Designing a minibinder against DNA-deoxyinosine glycosylase

The target was DNA-deoxyinosine glycosylase from Eubacteriales.

Target sequence: MIYKGFLPFFDENSEILILGSFPSVISRETNFYYGNKQNRFWKVLAEAFGEPAPETIGEKQALLKNHKIALWDVVAECEITGSLDSTIKNYKVADITQVLDKANVKKIILNGGKAKEIFLKNYKYLSDSALFLPSTSPLNTRFDKTIWLNALKER

Starting binder sequence: QEELISSAKVAFLTVLDLAQELADEQEDEEAKARLAEVERLYEAGEYLAAMELAKEVFEGLGMSSEIKEYVEESVEAVSKAEEQGFGSDDFFFR

Co-folded model of the target and the binder:
Amino acid sequence: MIYKGFLPFFDENSEILILGSFPSVISRETNFYYGNKQNRFWKVLAEAFGEPAPETIGEKQALLKNHKIALWDVVAECEITGSLDSTIKNYKVADITQVLDKANVKKIILNGGKAKEIFLKNYKYLSDSALFLPSTSPLNTRFDKTIWLNALKER
Amino acid sequence: QEELISSAKVAFLTVLDLAQELADEQEDEEAKARLAEVERLYEAGEYLAAMELAKEVFEGLGMSSEIKEYVEESVEAVSKAEEQGFGSDDFFFR
């Protein structure tokens, strides 16, 4: 069965594009990025900008807009079993130039190894603008929030 | 009532996501196959069967204390919904 990911969340003011691999089961069920409450993404994003962690989709969207953050995934649609990134097959790569052509993105952040892998296969020519960061998954026992905080605050 | 069912769904999906990532990291093909069956049951609307199978897989994966807390909350939420006479279909629709 082919599943479709989210459309990109961005506007013409976006300066940082953050790319995951494909939405997890819970993100698809709750209709927004990083829906698993144990994922560190929203907490580290909020901390980078000195704001309380957002709880509602509206609060998450406001945090992104206020700090010029765009979100998407490198896979636009695929066959996948659950949230098992290793089972992604028959996939379409997201055309990230849709965002890059409409916003002045200065920095691309890849969240996790699967996103990095697919990005490098299809967008290696953009690598000079890209940072490959440790996954925000709670299972990443080597997560160092300082790396994320520096990447988000730089400049 | 609707809040209880919605909370149970979020707790279950939270733990399912974590279990799937853990099975991938461990390259545990048996756990991956059982988690694929959990998802099939979930998509078919057989939520209590999905939860019971998932609980077995989570225990087999040796989940951390953080994950154990979410498993326990998920099981408790399903049990409460079942006690109130809601079928498996009602558990995750509302």

Every structure and outcome here was predicted by computer, and none was measured.

1. The first mutant carried Ser64Pro, in a binder loop. The serine had no assignable contacts, because the starting design could not be placed reliably on the target. The mutation was expected to help greatly, and this design became the baseline for further changes. Pro64 rested against the target's loop residues Leu139 and Thr141. Proline restricts the backbone and offers a nonpolar ring, so it may have both steadied the loop and supplied a surface suited to leucine.

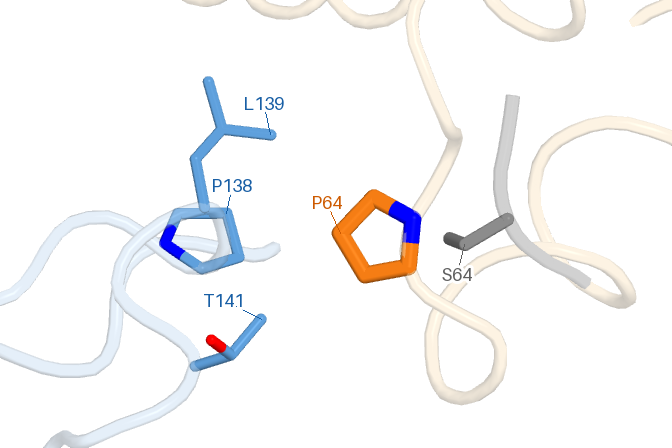
Ser64Pro beside target Pro138, Leu139 and Thr141, with the old side chain gray, the new one orange and target residues blue. The close-ups each come from a single predicted structure, whose polar contacts are dashed; the text follows the consensus of the predictions, so the two can differ.

2. Gln20Arg+Tyr70Phe altered binder helices 1 and 4. Gln20 had hydrogen-bonded to the backbone of target Ser83 and touched Leu84, while Tyr70 lay against target Gln38. The pair was expected to hurt badly and was dropped. No dependable binding arrangement emerged. Arginine may have fitted poorly where glutamine met the target backbone, but this mutant could not separate the two changes.

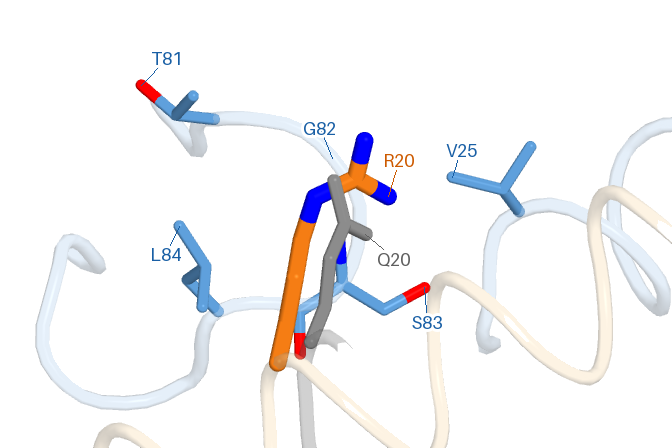
Gln20Arg, with the mutant laid onto the baseline's pose, near target Val25, Ser83 and Leu84.

3. Glu21Leu replaced a helix 1 residue that hydrogen-bonded to target Ser137 and leaned on Leu139. It was expected to hurt severely, so glutamate stayed. The binder no longer had a well-defined position. Leucine's side chain cannot form hydrogen bonds, which suggests that nonpolar contact alone was insufficient here.

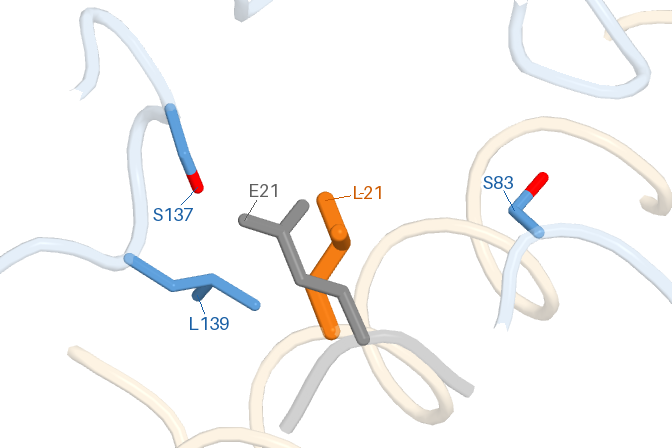
Glu21Leu with target Ser83, Ser137 and Leu139.

4. Leu18Ile+Lys32Glu came next. Leu18, in helix 1, had covered target Pro138 and Leu139; Lys32, in helix 2, had touched target Leu84 and hydrogen-bonded to Ser86. Expected to hurt greatly, the combination was discarded. The complex became uncertain, and either branching close to the helix backbone or the charge reversal could have been responsible.

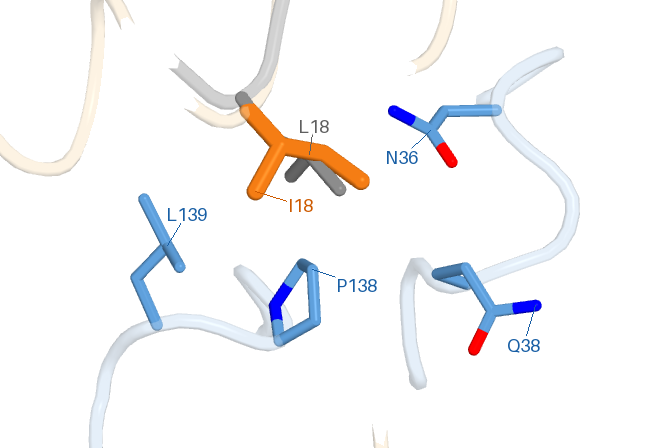
Leu18Ile among target Asn36, Gln38, Pro138 and Leu139.

5. Phe58Leu shortened a helix 3 side chain that met target Leu139. It was expected to make little difference, and the baseline kept phenylalanine. Leu58 made no consistent target contact, while binder Ile67 settled against target Pro138. The ring's contact was apparently dispensable, or was offset by the new one.

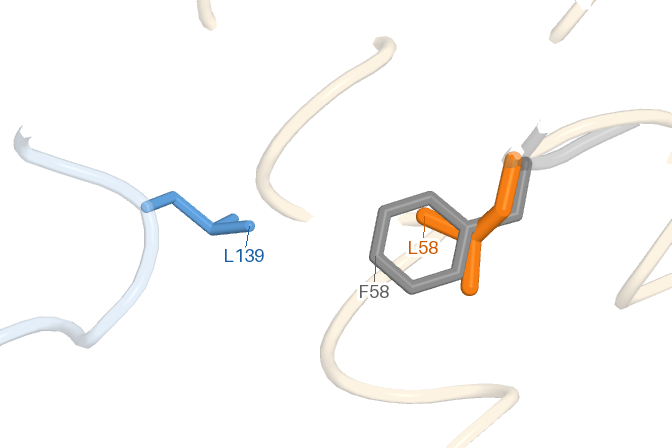
Phe58Leu and target Leu139.

6. Ile67Leu reshaped a helix 4 residue that only grazed target Gln38 and Pro138. This was expected to help, and it joined Pro64 in the baseline. Leu67 made fuller contact with both residues. Moving the branch one carbon outward probably let a side chain of the same size fit this surface more closely.

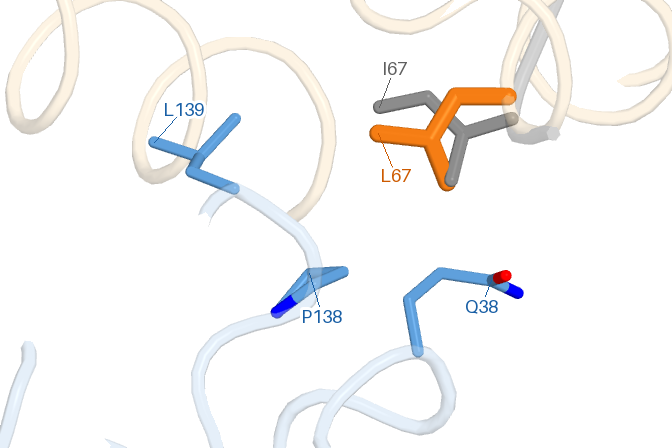
Ile67Leu beside target Gln38, Pro138 and Leu139.

7. Leu18Val+Glu21Arg changed neighbouring turns of helix 1, where Leu18 contacted target Pro138 and Leu139, and Glu21 bonded to target Ser137 and touched Leu139. Together they were expected to hurt greatly, and neither was kept. No reliable placement remained. Valine has less reach than leucine, and arginine replaces a negative hydrogen-bond acceptor with a positive donor, so either could have disrupted this patch.

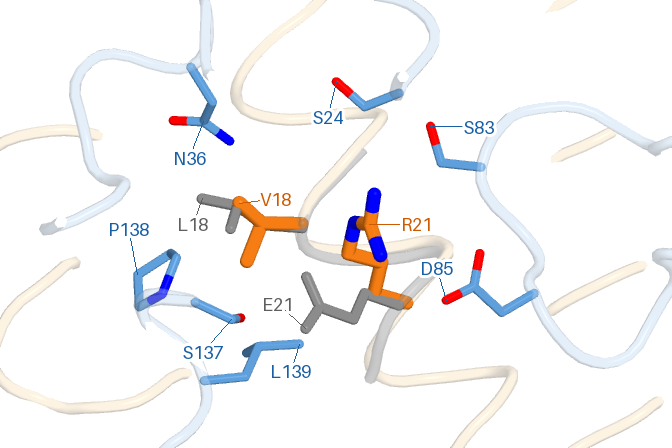
Leu18Val+Glu21Arg with target residues including Ser83, Ser137, Pro138 and Leu139.

8. Leu22Arg+Phe58Tyr involved two binder residues around target Leu139: Leu22 brushed it from helix 1, and Phe58 lay against it. The baseline stood, as this mutant was expected to hurt considerably. Both new side chains contacted Leu139. Binder Gln20 gained packing with target Gly82 and Ser83, binder Glu39 bonded to the Gly82 backbone, and binder Asp24 lost its packing against target Ser86. Added contacts thus did not ensure a better prediction, perhaps because polar groups now bordered a nonpolar leucine.

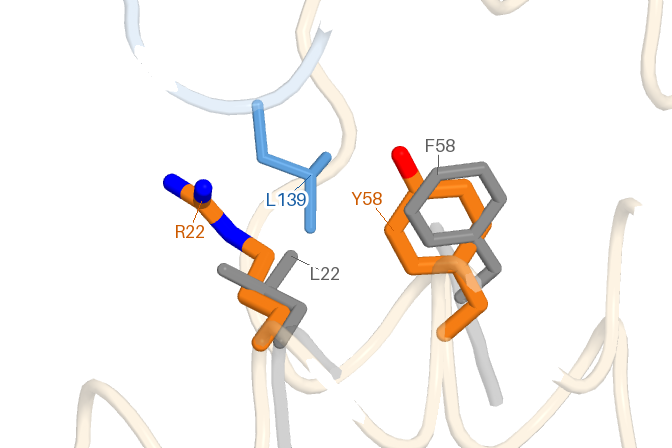
Leu22Arg+Phe58Tyr around target Leu139.

9. Val10Ile enlarged a helix 1 residue that sat against Ile26, in a target helix. It was expected neither to help nor to hurt appreciably, so valine remained. Ile10 met the same partner, and its extra carbon seemed to add little.

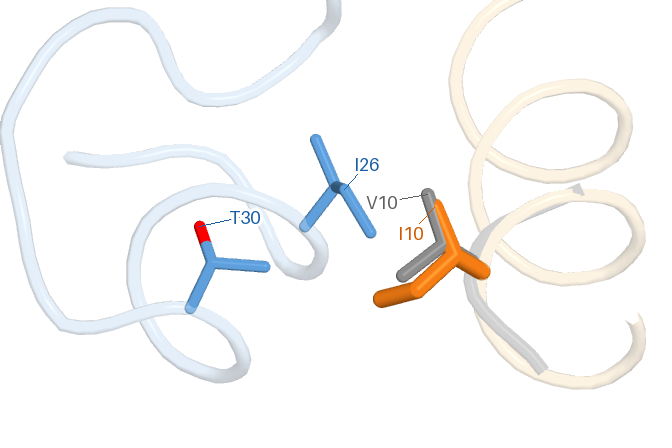
Val10Ile near target Ile26 and Thr30.

10. Leu18Tyr+Lys32His put rings at two binder positions. Leu18 had rested on target Pro138 and Leu139, while Lys32 by now only skimmed target Leu84 and Ser86. The mutations were expected to hurt sharply and were set aside. The binder could not be positioned with confidence. With Lys32 so lightly engaged, the bulky tyrosine was the likelier cause, though it was not tested alone.

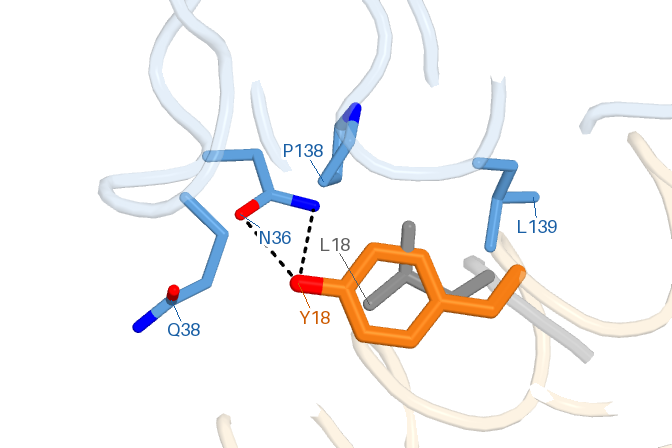
Leu18Tyr with target Asn36, Gln38, Pro138 and Leu139.

11. Leu18Phe+Phe58Ser replaced two binder residues that shared target Leu139, with Leu18 also reaching Pro138. This pairing was expected to hurt a great deal and went no further. Phe18 contacted target Asn36, Gln38 and Pro138 but not Leu139, and Ser58 had no lasting partner. Binder Val10 and Asp17 also lost, respectively, packing and a backbone hydrogen bond with target Ile26. The ring may have displaced helix 1, or serine may have loosened the binder's own packing.

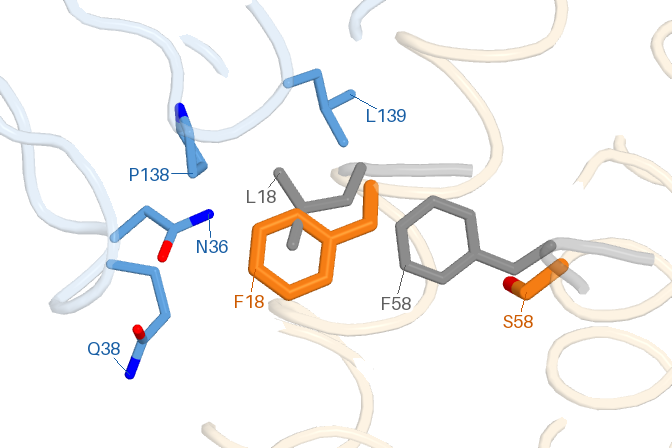
Leu18Phe+Phe58Ser beside target Asn36, Gln38, Pro138 and Leu139.

12. Glu21Ser put a short polar side chain where the binder had bonded to target Ser137 and pressed on Leu139. The change was expected to hurt and was not adopted. Ser21 made only glancing contact with target Ser83 and Leu139. Binder Asp17 lost its hold on target Ile26, and binder Gln20 its bond to the Ser83 backbone. Taken with Glu21Leu, this suggested that the position needed both reach and polarity.

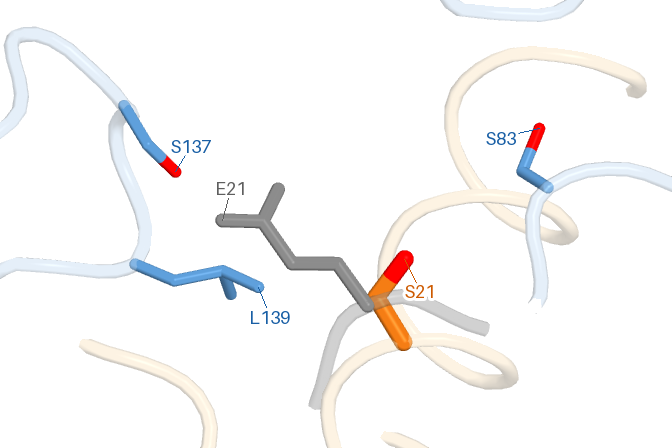
Glu21Ser near target Ser83, Ser137 and Leu139.

13. Pro64Thr exchanged the binder loop residue lying on target Leu139 and Thr141. Threonine was expected to hurt greatly, so proline was retained. As with serine at the start, no trustworthy arrangement was found, supporting the idea that proline's rigidity or ring shape mattered.

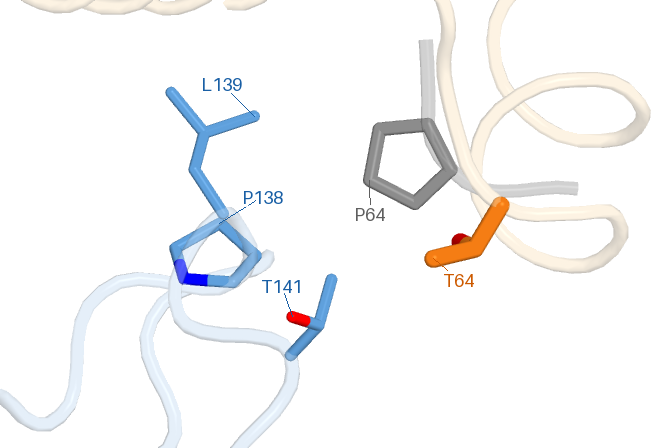
Pro64Thr with target Pro138, Leu139 and Thr141.

14. Leu22Ala trimmed a helix 1 residue at the fringe of target Leu139. Essentially no effect was expected, and the baseline was unchanged. Alanine kept a similarly faint contact, so leucine's bulk probably contributed little in this pose.

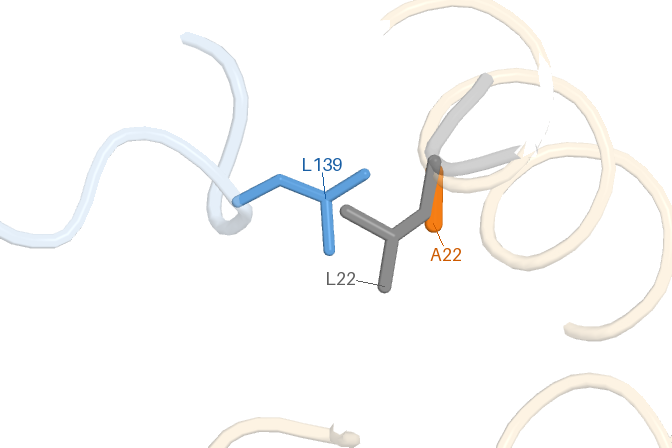
Leu22Ala and target Leu139.

15. Leu18Met+Tyr70Phe changed the binder's leucine on target Pro138 and Leu139 and its tyrosine on target Gln38. The two were expected to help, and both entered the baseline. Met18 kept leucine's partners and added Gln38, which Phe70 also still touched. Flexible, unbranched methionine may have fitted where the other replacements did not, although neither mutation could be credited alone. The acceptance of Phe70 here also pointed to Gln20Arg as the likelier problem in the second mutant.

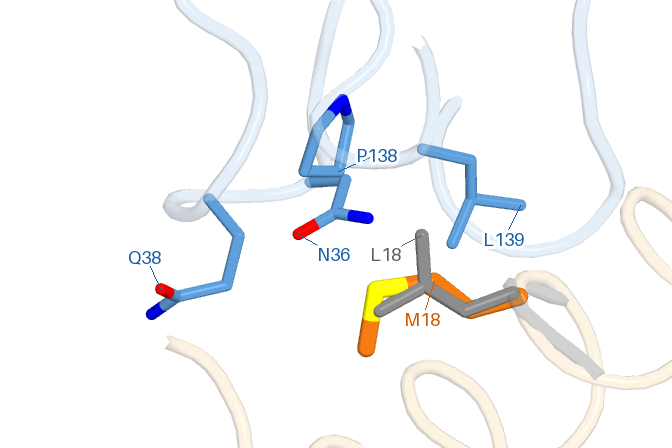
Leu18Met among target Asn36, Gln38, Pro138 and Leu139.

16. Val10Ile+Asp24Leu altered two well-separated sites on helix 1. Val10 had touched target Ile26; Asp24 had contacted target Leu84 and Ser86, hydrogen-bonding to the Ser86 side chain and the backbones of Asp85 and Ser86. The pair was expected to help and was carried forward. The binder shifted, bringing Leu24 onto target Thr81 and leaving Ile10 just within reach of target Glu29 and Thr30. Binder Thr14, Glu21 and Leu22 gained packing with target Ile26, Leu84 and Leu139, respectively. Binder Lys9 lost its salt bridge to target Glu29, Gln20 its contact with target Leu84, and Glu21 its bond to target Ser137. Since Val10Ile alone had been neutral on an earlier baseline, Asp24Leu probably drove the gain, trading polar bonds for nonpolar packing.

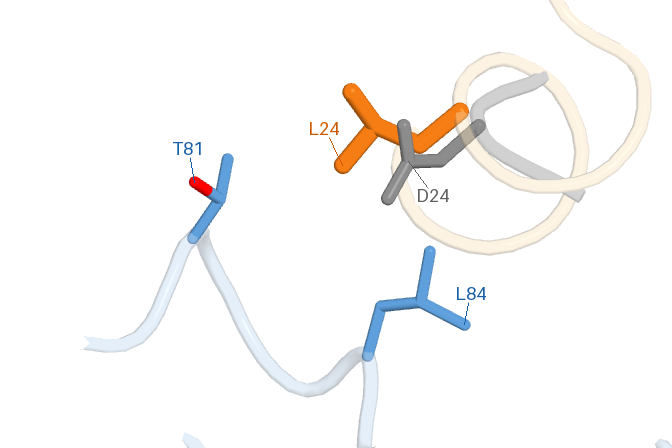
Asp24Leu near target Thr81 and Leu84, with the previous binder laid onto the mutant's pose.

The best design was this last mutant, carrying Val10Ile+Leu18Met+Asp24Leu+Ser64Pro+Ile67Leu+Tyr70Phe. Together these mutations were expected to help greatly relative to the start, and the interface was predicted with confidence.

Final binder sequence: QEELISSAKIAFLTVLDMAQELALEQEDEEAKARLAEVERLYEAGEYLAAMELAKEVFEGLGMPSELKEFVEESVEAVSKAEEQGFGSDDFFFR

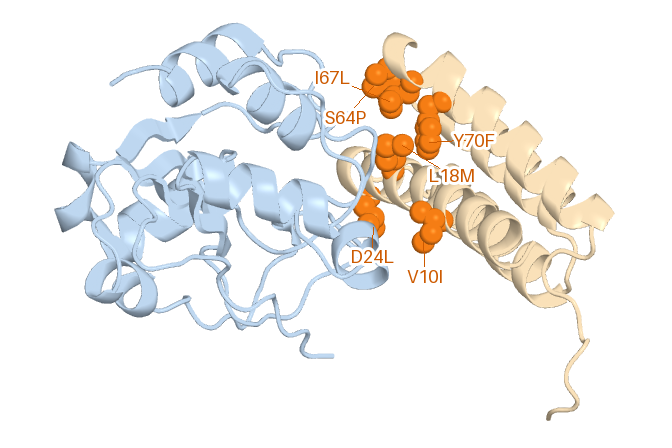
The whole final complex, with the target pale blue, the binder pale orange and side chains that differ from the start as orange spheres.

Overall, the predictions favored nonpolar side chains around the target's Pro138 and Leu139. The clearest preferences were for proline at binder position 64 and leucine at 67. Met18, Leu22 and Phe58 completed the cluster, with Phe70 nearby on target Gln38. Positions 22 and 58 each tolerated a smaller nonpolar residue before the pose shifted.

Along helix 1, the predictions favored a long, polar glutamate at 21, although its bond to target Ser137 was not needed in the final pose, and probably leucine at 24, against target Thr81. Other final contacts were never probed by mutation: binder Leu13 with target Glu29, Thr14 with target Ile26, Asp17 with target Val25 and Ser83, Glu25 with target Leu84, and a salt bridge from Glu66 to target Arg40.

The predictions disfavored serine or threonine at 64 and leucine or serine at 21. On the weaker evidence of paired mutations, they also argued against isoleucine, valine or aromatic residues at 18, arginine at 20, 21 or 22, glutamate or histidine at 32, and hydroxyl-bearing side chains at 58.